User: Here are the two sequences I'm asking about. The target is a DUF4242 domain-containing protein from Bacteria, and the binder is a 90-residue minibinder.
Target: MPQFVIEREMPGAGKLGPEELKGASQGSCNVLRELGPEIQWVHSYVTDDKIYCVYRAPSEELIRKHAVTAGFPANSIAQVRATIDPTTAE
Starting binder: SSSSRLEALYEEAMRDMELFLEHHRDAFEEVGIDVEEVRRLFREALEAFAREVEGESEDELEDKFFEVQNRLIQAVILLIFRRRLRRRKS

Co-folded model of the target and the binder:
């Protein structure tokens, strides 16, 4: 299944505490339950003013629908072509 | 056929925005945002955009609608976040 990295501009994201992050995560999961099992949230990285999300989906279409419905902007959606780490050098 | 395609994209975009409003109703009530005013803003913005792109190539219409939707939801989410932040600063 294709994997995507989504860049979301979220000013002040790095100042969100655990309860705000929990609320945002619950909102995302509620929408994912409605969209069905074909779209899967893997994890996200929260930085000062952006959130970078990793999703698996059959296409970009479901990622866009999730973005609009859940209210998480998708300013860049990039399909993963390869995943590398230190073991790739071995 | 371009008019029919454009109308279908507009209607799909509005349906997605309605779902966004539904999923955030509690947040709107918490911070005092009038959902009906946001709905009117979304409709007006998407209608204006549909008129602006009338007669343009159909190849990128989906991307263009998604970009407008991104800007609209980002503006609303930022407003919610700013109002919540003010309530918690103490």
């Amino acid at each position: 299944m294709p994997q995507f990295v989504i860049e979301r501009e979220m000013p002040g994201a790095g100042k969100l505490g655990p309860e705000e992050l929990k609320g945002a995560s619950q909102g995302s999961c509620n929408v994912l339950r409605e969209l069905g099992p074909e779209i899967q949230w893997v994890h996200s990285y929260v930085t000062d003013d952006k959130i970078y999300c990793v999703y698996r989906a059959p296409s970009e279409e479901l990622i866009r629908k999730h973005a609009v419905t859940a209210g998480f902007p998708a300013n860049s959606i990039a399909q993963v072509r390869a995943t590398i780490d230190p073991t790739t050098a071995e | 056929s371009s008019s029919s395609r454009l109308e279908a994209l507009y209607e799909e975009a509005m349906r997605d925005m309605e779902l966004f409003l539904e999923h955030h109703r509690d947040a709107f009530e918490e911070v005092g945002i009038d959902v009906e005013e946001v709905r009117r803003l979304f409709r007006e913005a998407l209608e204006a955009f549909a008129r602006e792109v009338e007669g343009e190539s159909e190849d990128e219409l989906e991307d263009k609608f998604f970009e407008v939707q991104n800007r609209l939801i980002q503006a609303v989410i930022l407003l919610i976040f700013r109002r919540r932040l003010r309530r918690r600063k103490s």
Where does the binder sit?

Expert: On two target helices and a loop. Asn30, Val31, Glu34 and Leu35 line one helix, Arg64 to Ala70 the other, and Gly71 to Ala74 the loop. The surface mixes charge (Glu34, Arg64, Lys65) with small or greasy residues (Val68, Ala70, Gly71). The binder covers it with helices 1 and 3. From helix 1, Asp16 forms a salt bridge with target Lys65, Phe20 lies against Thr69 and Gly71, and His23 and His24 reach Glu34 and Ala70. From helix 3, Asp63 pairs with Arg64, while Phe66, Gln69, Asn70, Ile73 and Ile77 run along Val68 and the loop.

Everything here is computed, not measured: each structure is modelled, and each effect I report rests on how a structure prediction model scores the interface.

User: Is F66E + N70P expected to increase the affinity of the binder for the target?

Expert: No; a large decrease is predicted, so the reference stays as it is. In helix 3, Phe66 covers Arg64, Ala67, Val68, Ala74 and Ile77 of the target, and the side chain of Asn70 hydrogen-bonds to the backbone of Ala74. With both changed, the model finds no reliable placement for the binder. Glu66 puts charge where a greasy ring was, and Pro70 cannot offer Asn's amide; either could be to blame.

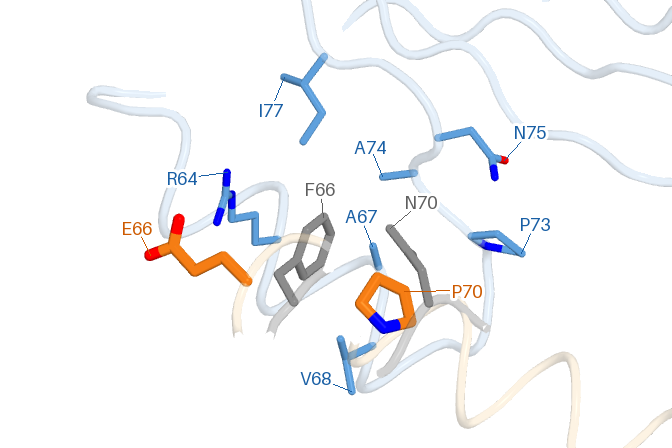
F66E + N70P laid onto the earlier design's pose, with old side chains gray, new ones orange, and target residues including Arg64, Val68 and Ala74 blue. Each close-up shows one of several predicted models, with close polar atoms joined by dashes; the discussion ignores those that don't recur across predictions.

User: Does I73V strengthen how the binder holds onto the target?

Expert: Yes, it is predicted to strengthen binding, and Val73 joins the reference. Ile73, in helix 3, touches target Val68 and Gly71, and the slightly smaller Val73 touches the same two. His23 loses its contact with Thr69. The contacts don't explain the gain; a better fit for the shorter side chain is only a guess.

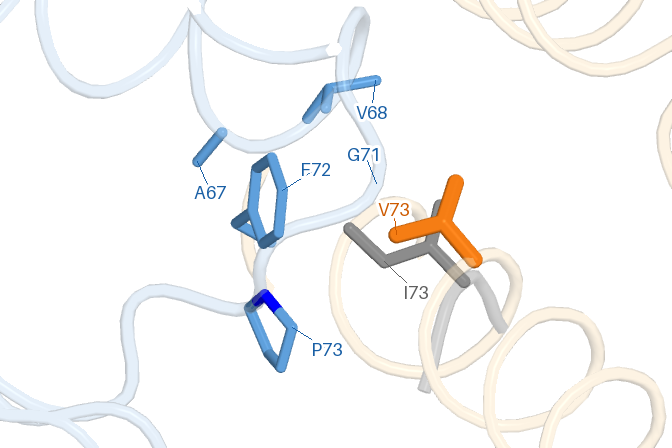
I73V beside target residues Val68, Gly71 and Phe72.

User: In terms of binding, is the Q69Y variant an improvement or a regression over the running best?

Expert: A regression, and a large one by prediction; Gln69 stays. This helix 3 residue rests on target Val68. With Tyr69 the modelled complex loses any dependable arrangement, so there are no new contacts to read. Tyr is much bulkier than Gln, and there may be no room for it.

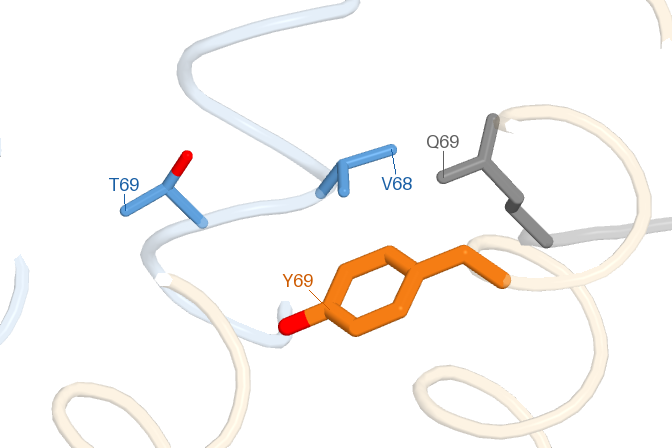
Q69Y beside target residues Val68 and Thr69.

User: Does the E12L + F66M variant weaken or strengthen the association of the binder with the target?

Expert: It is predicted to weaken it greatly, and neither change is kept. Glu12, in helix 1, sits near target Glu61, a like charge that Leu12 would remove. Phe66 lies on Arg64, Val68 and Ala74, and Met66 is greasy but has no ring. The pose is again unreliable. Losing the ring may matter, but the pair doesn't show which change does the harm.

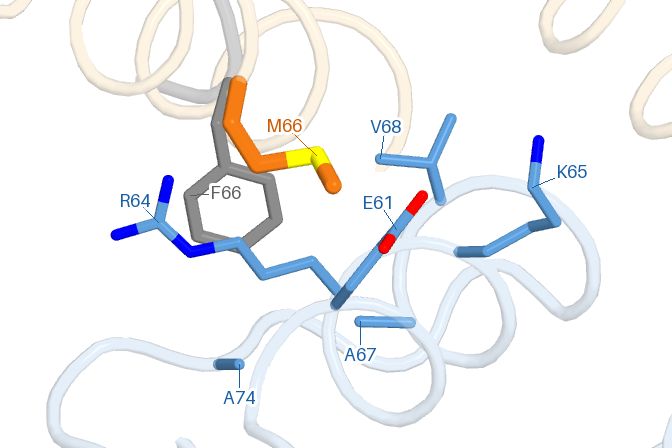
F66M laid onto the earlier design's pose, near target residues Arg64, Val68 and Ala74.

User: I'd welcome your opinion on whether F20T + F66Y pushes the affinity of the binder up or down.

Expert: Down, and far down, by prediction; both Phe residues stay. Phe20 in helix 1 covers target Thr69 and Gly71, while Phe66 in helix 3 covers Arg64, Val68 and Ala74. The model cannot place this variant with confidence. Thr20 is small and has no ring, and Tyr66 adds a polar hydroxyl, so both are suspects and neither is isolated.

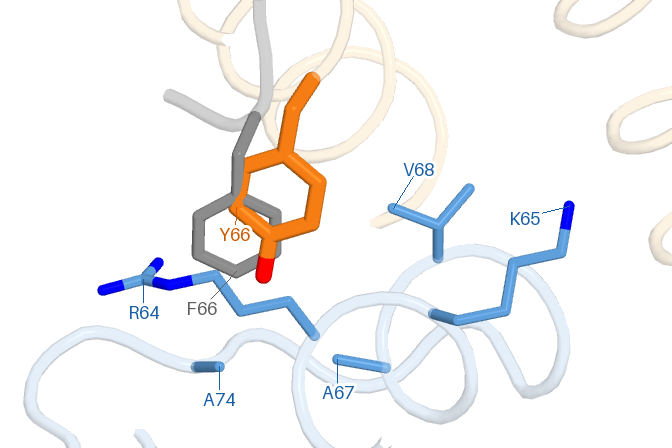
F66Y beside target residues Arg64, Val68 and Ala74.

User: Is F20Y on its own expected to increase the affinity of the binder for the target?

Expert: No; a decrease is expected, and Phe20 stays. Tyr20 still touches target Thr69 and Gly71, so the contact survives. His23 gains Asn30, while Ile77 lets go of Gly71. The one addition at position 20 is a hydroxyl, which perhaps sits poorly in a spot that suited a plain greasy ring.

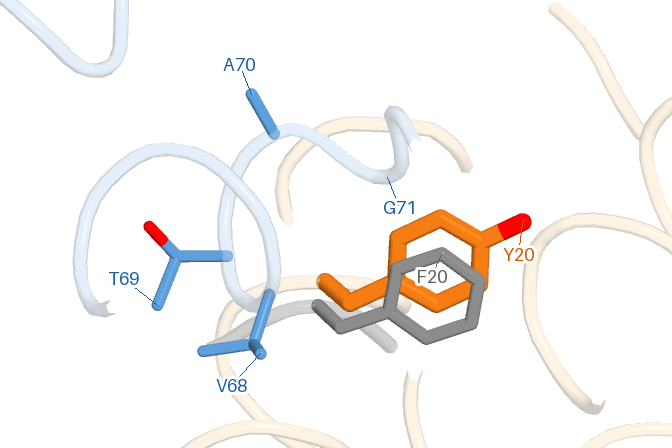
F20Y beside target residues Thr69, Ala70 and Gly71.

User: Does D16K + F66Y strengthen how the binder holds onto the target?

Expert: No, binding is predicted to get much weaker, and the reference is unchanged. Asp16, in helix 1, forms a salt bridge with target Lys65, and Lys16 would set two positive charges against each other. Tyr66 again replaces the Phe on Arg64, Val68 and Ala74. No trustworthy pose emerges. Charge repulsion is a likely contributor, but its share can't be separated from that of Tyr66.

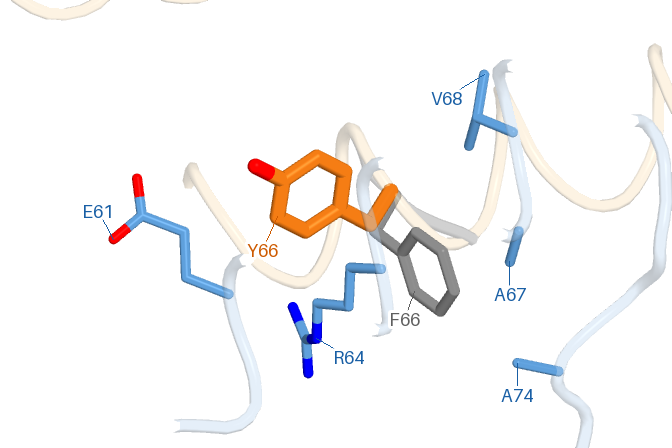
F66Y laid onto the earlier design's pose, near target residues Arg64, Val68 and Ala74.

User: In terms of binding, is the V35I variant an improvement or a regression over the running best?

Expert: An improvement, by prediction, and Ile35 is carried forward. Position 35 is in helix 2 and has no steady contact with the target before or after. The interface therefore doesn't explain the gain. Ile is slightly larger than Val, so any benefit may come from within the binder itself.

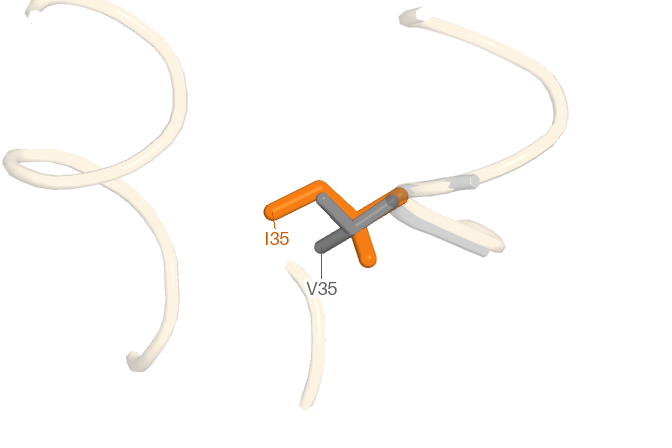
V35I, with no target residue close enough to be drawn.

User: Does the I77M variant weaken or strengthen the association of the binder with the target?

Expert: Neither, by prediction; it performs on par, and Ile77 stays. Both Ile77 and Met77, in helix 3, rest on target Gly71. Elsewhere Asn70 gains a hydrogen bond to the backbone of Phe72, while Asp16 and Leu19 lose touch with Thr69 and Gln74 loses its hydrogen bond to the backbone of Glu9. Both side chains are greasy and similar in size, which may be why little changes.

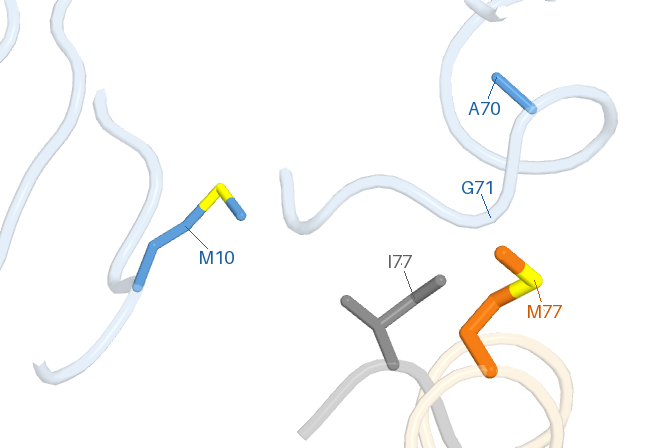
I77M beside target residues Met10, Ala70 and Gly71.

User: I'd welcome your opinion on whether N70Y pushes the affinity of the binder up or down.

Expert: Down, by a large predicted margin, so Asn70 remains. Its side chain hydrogen-bonds to the backbone of target Ala74 and lies against Pro73 and Ala74. With Tyr70 the model has no confidence in where the binder goes. Tyr swaps a compact amide for a large ring, and either its bulk or the missing amide could be the problem.

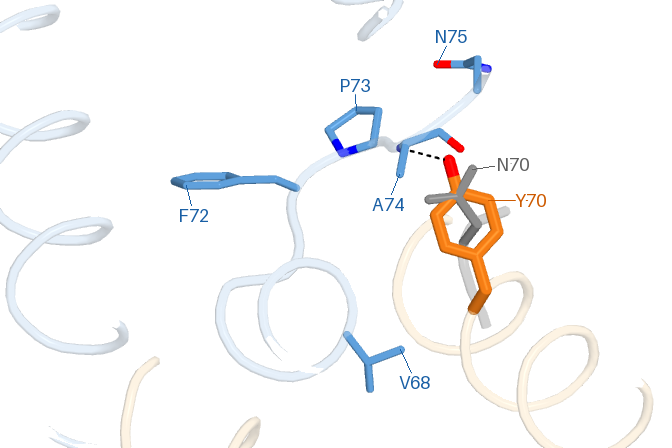
N70Y beside target residues Phe72, Pro73 and Ala74.

User: Is F20Q + F81N expected to increase the affinity of the binder for the target?

Expert: No; a large decrease is predicted, and neither change is kept. Phe20 covers target Thr69 and Gly71, and Phe81, further along helix 3, touches Leu16. The changes replace two greasy rings with polar amides, and the modelled pose becomes unreliable. Lost greasy contact is a reasonable suspicion, though the two positions can't be told apart.

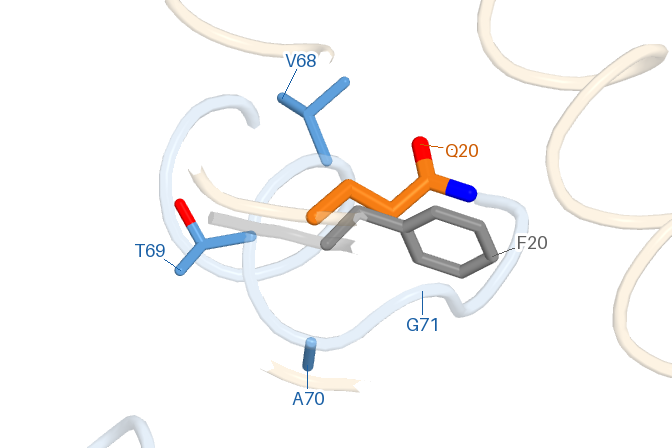
F20Q beside target residues Thr69, Ala70 and Gly71.

User: Does D16T + L19M strengthen how the binder holds onto the target?

Expert: Yes, stronger binding is predicted, and both changes join the reference. In helix 1, Asp16 gives up its salt bridge with target Lys65, and Thr16 lies against Lys65 and Val68 instead. Leu19 touched only Thr69; Met19 reaches Glu34, Lys65 and Thr69. Glu12 now forms a salt bridge with Lys65, which may make up for the lost one. Asn70 hydrogen-bonds to the backbone of Phe72 but loses its packing on Pro73 and Ala74, and Phe66 loses Ala67. The credit belongs to the pair.

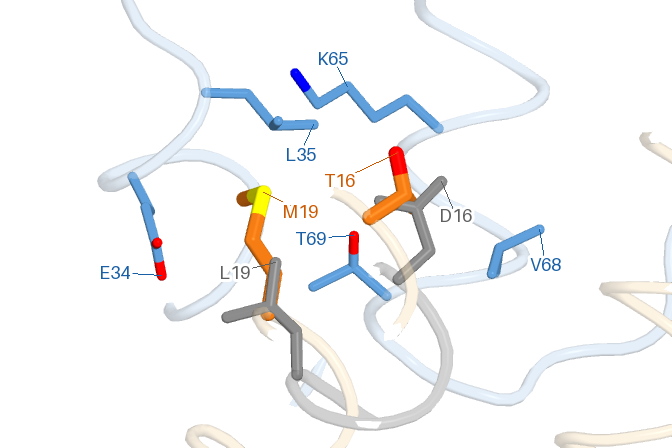
D16T + L19M beside target residues Glu34, Lys65, Val68 and Thr69.

User: In terms of binding, is the F20Y variant, now in this background, an improvement or a regression over the running best?

Expert: A regression, predicted to be larger than the one F20Y gave earlier; Phe20 stays. Tyr20 touches target Thr69, Ala70 and Gly71, one residue more than Phe20 does. Thr16 loses Lys65, however, and Asn70 loses its hydrogen bond to the backbone of Phe72. As before, the added hydroxyl is the likeliest culprit, since the ring keeps its contacts.

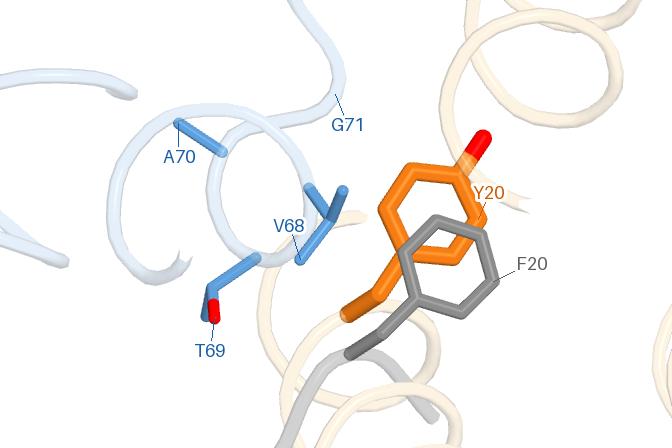
F20Y in the newer background, beside target residues Thr69, Ala70 and Gly71.

User: Does the M19Q variant weaken or strengthen the association of the binder with the target?

Expert: It is predicted to weaken it, so Met19 stays. Met19 lies along target Glu34, Lys65 and Thr69, whereas Gln19 keeps only a hydrogen bond to Lys65. Asn70 also loses its bond to the backbone of Phe72, though Gln74 and Leu78 pick up contacts with Glu9 and Pro11. These mixed shifts don't settle the cause.

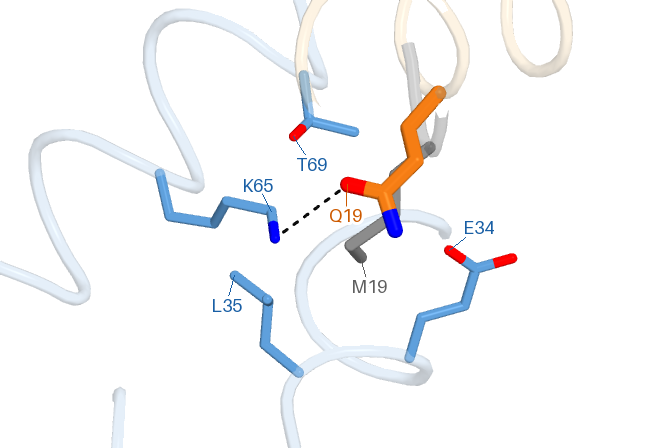
M19Q beside target residues Glu34, Lys65 and Thr69.

User: I'd welcome your opinion on whether M19R pushes the affinity of the binder up or down.

Expert: Down, by prediction, and Met19 is retained. Arg19 does form a salt bridge with target Glu34, but it gives up Lys65 and Thr69, and Thr16 loses Lys65 too. A positive charge this close to Lys65 may cost more than the new salt bridge returns.

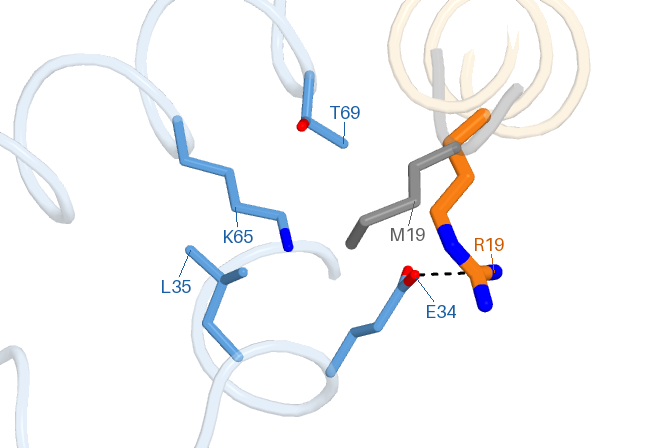
M19R beside target residues Glu34, Lys65 and Thr69.

User: Is N70Q expected to increase the affinity of the binder for the target?

Expert: Yes, an increase is expected, and Gln70 joins the reference. Like Asn70, Gln70 hydrogen-bonds through its side chain to the backbone of target Phe72. Gln74 gains a similar bond to the backbone of Gly71, while Val73 loses Val68. Gln keeps the amide on a longer side chain, which may serve the loop better.

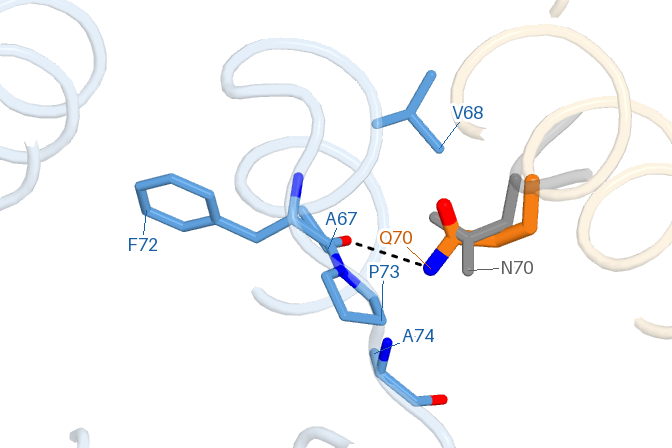
N70Q beside target residues Phe72, Pro73 and Ala74.

User: Does M19S strengthen how the binder holds onto the target?

Expert: No, binding is predicted to stay roughly where it was, and Met19 is kept. Ser19 swaps the packing on target Glu34, Lys65 and Thr69 for one hydrogen bond to Glu34, and Thr16 loses Lys65. So much contact goes at so little predicted cost that Met19's packing seems not to be essential.

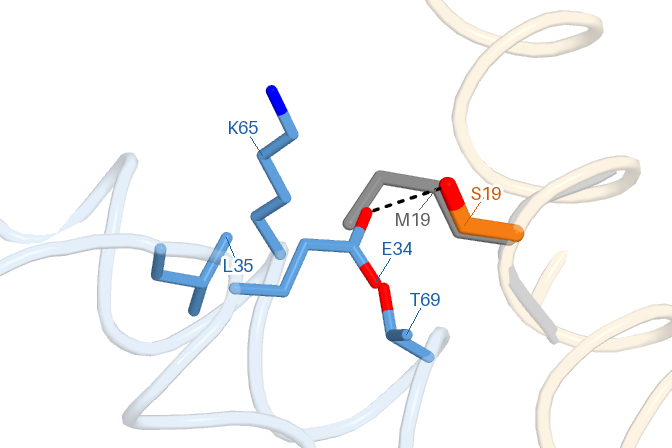
M19S beside target residues Glu34, Lys65 and Thr69.

User: In terms of binding, is the F20L variant an improvement or a regression over the running best?

Expert: A regression, and a large one by prediction; Phe20 stays. Leu20 keeps target Thr69 but loses Gly71, and His24 loses Ala70. Gln70 gains a hydrogen bond to the backbone of Ala74, evidently not enough to compensate. Leu is greasy but has no aromatic ring, which suggests that greasiness alone doesn't suffice here.

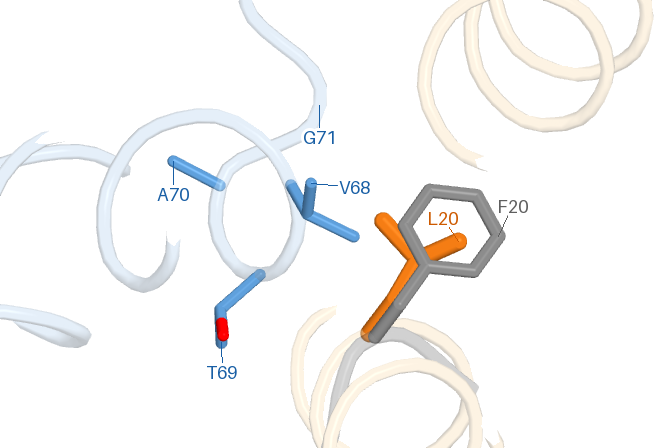
F20L beside target residues Thr69, Ala70 and Gly71.

User: Which design stands as the overall best?

Expert: The one carrying D16T + L19M + V35I + N70Q + I73V, predicted to bind far better than the start. Whether it really binds is unknown.
Final binder: SSSSRLEALYEEAMRTMEMFLEHHRDAFEEVGIDIEEVRRLFREALEAFAREVEGESEDELEDKFFEVQQRLVQAVILLIFRRRLRRRKS

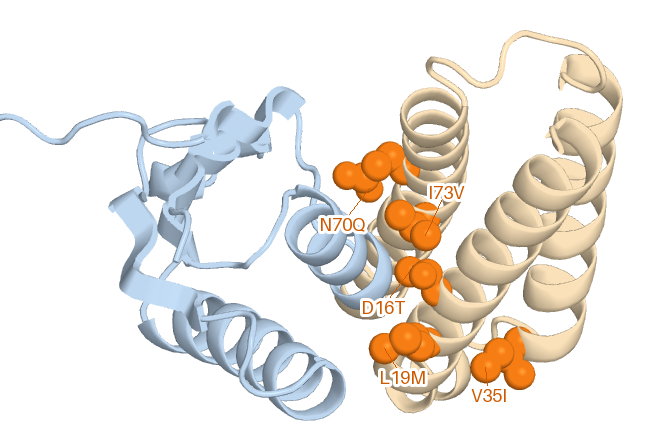
The whole final complex, target pale blue and binder pale orange, with the side chains that differ from the start as orange spheres.

User: So what does this target want from a binder?

Expert: The predictions favor a plain aromatic ring at position 20, against target Thr69 and Gly71. Tyr and Leu each did worse there alone, and Thr and Gln failed in pairs. Phe66, over Arg64 and Val68, looks similar, but its replacements always came with a second change, so that lesson is less certain.

Facing the loop, position 70 favors a side-chain amide that can bond to the target's backbone: Gln over Asn, with Tyr much worse. Val suits position 73, and position 77 accepts Ile or Met. At position 69, keep Gln and avoid the bulk of Tyr.

Around Lys65, the best design has Glu12 in a salt bridge and uncharged Thr16 beside it, though Thr16 was tested only together with Met19. Avoiding positive charge here is sensible: Arg19 did worse, and Lys16 failed alongside another change. Position 19 is otherwise forgiving, since Ser matched Met, though Gln did not. Asp63, His23 and His24 keep their contacts with Arg64, Glu34 and Ala70, but were never varied, so their importance is untested.

Finally, count contacts with caution: Tyr20 kept its contacts and still did worse, while Ile35 helped without touching the target.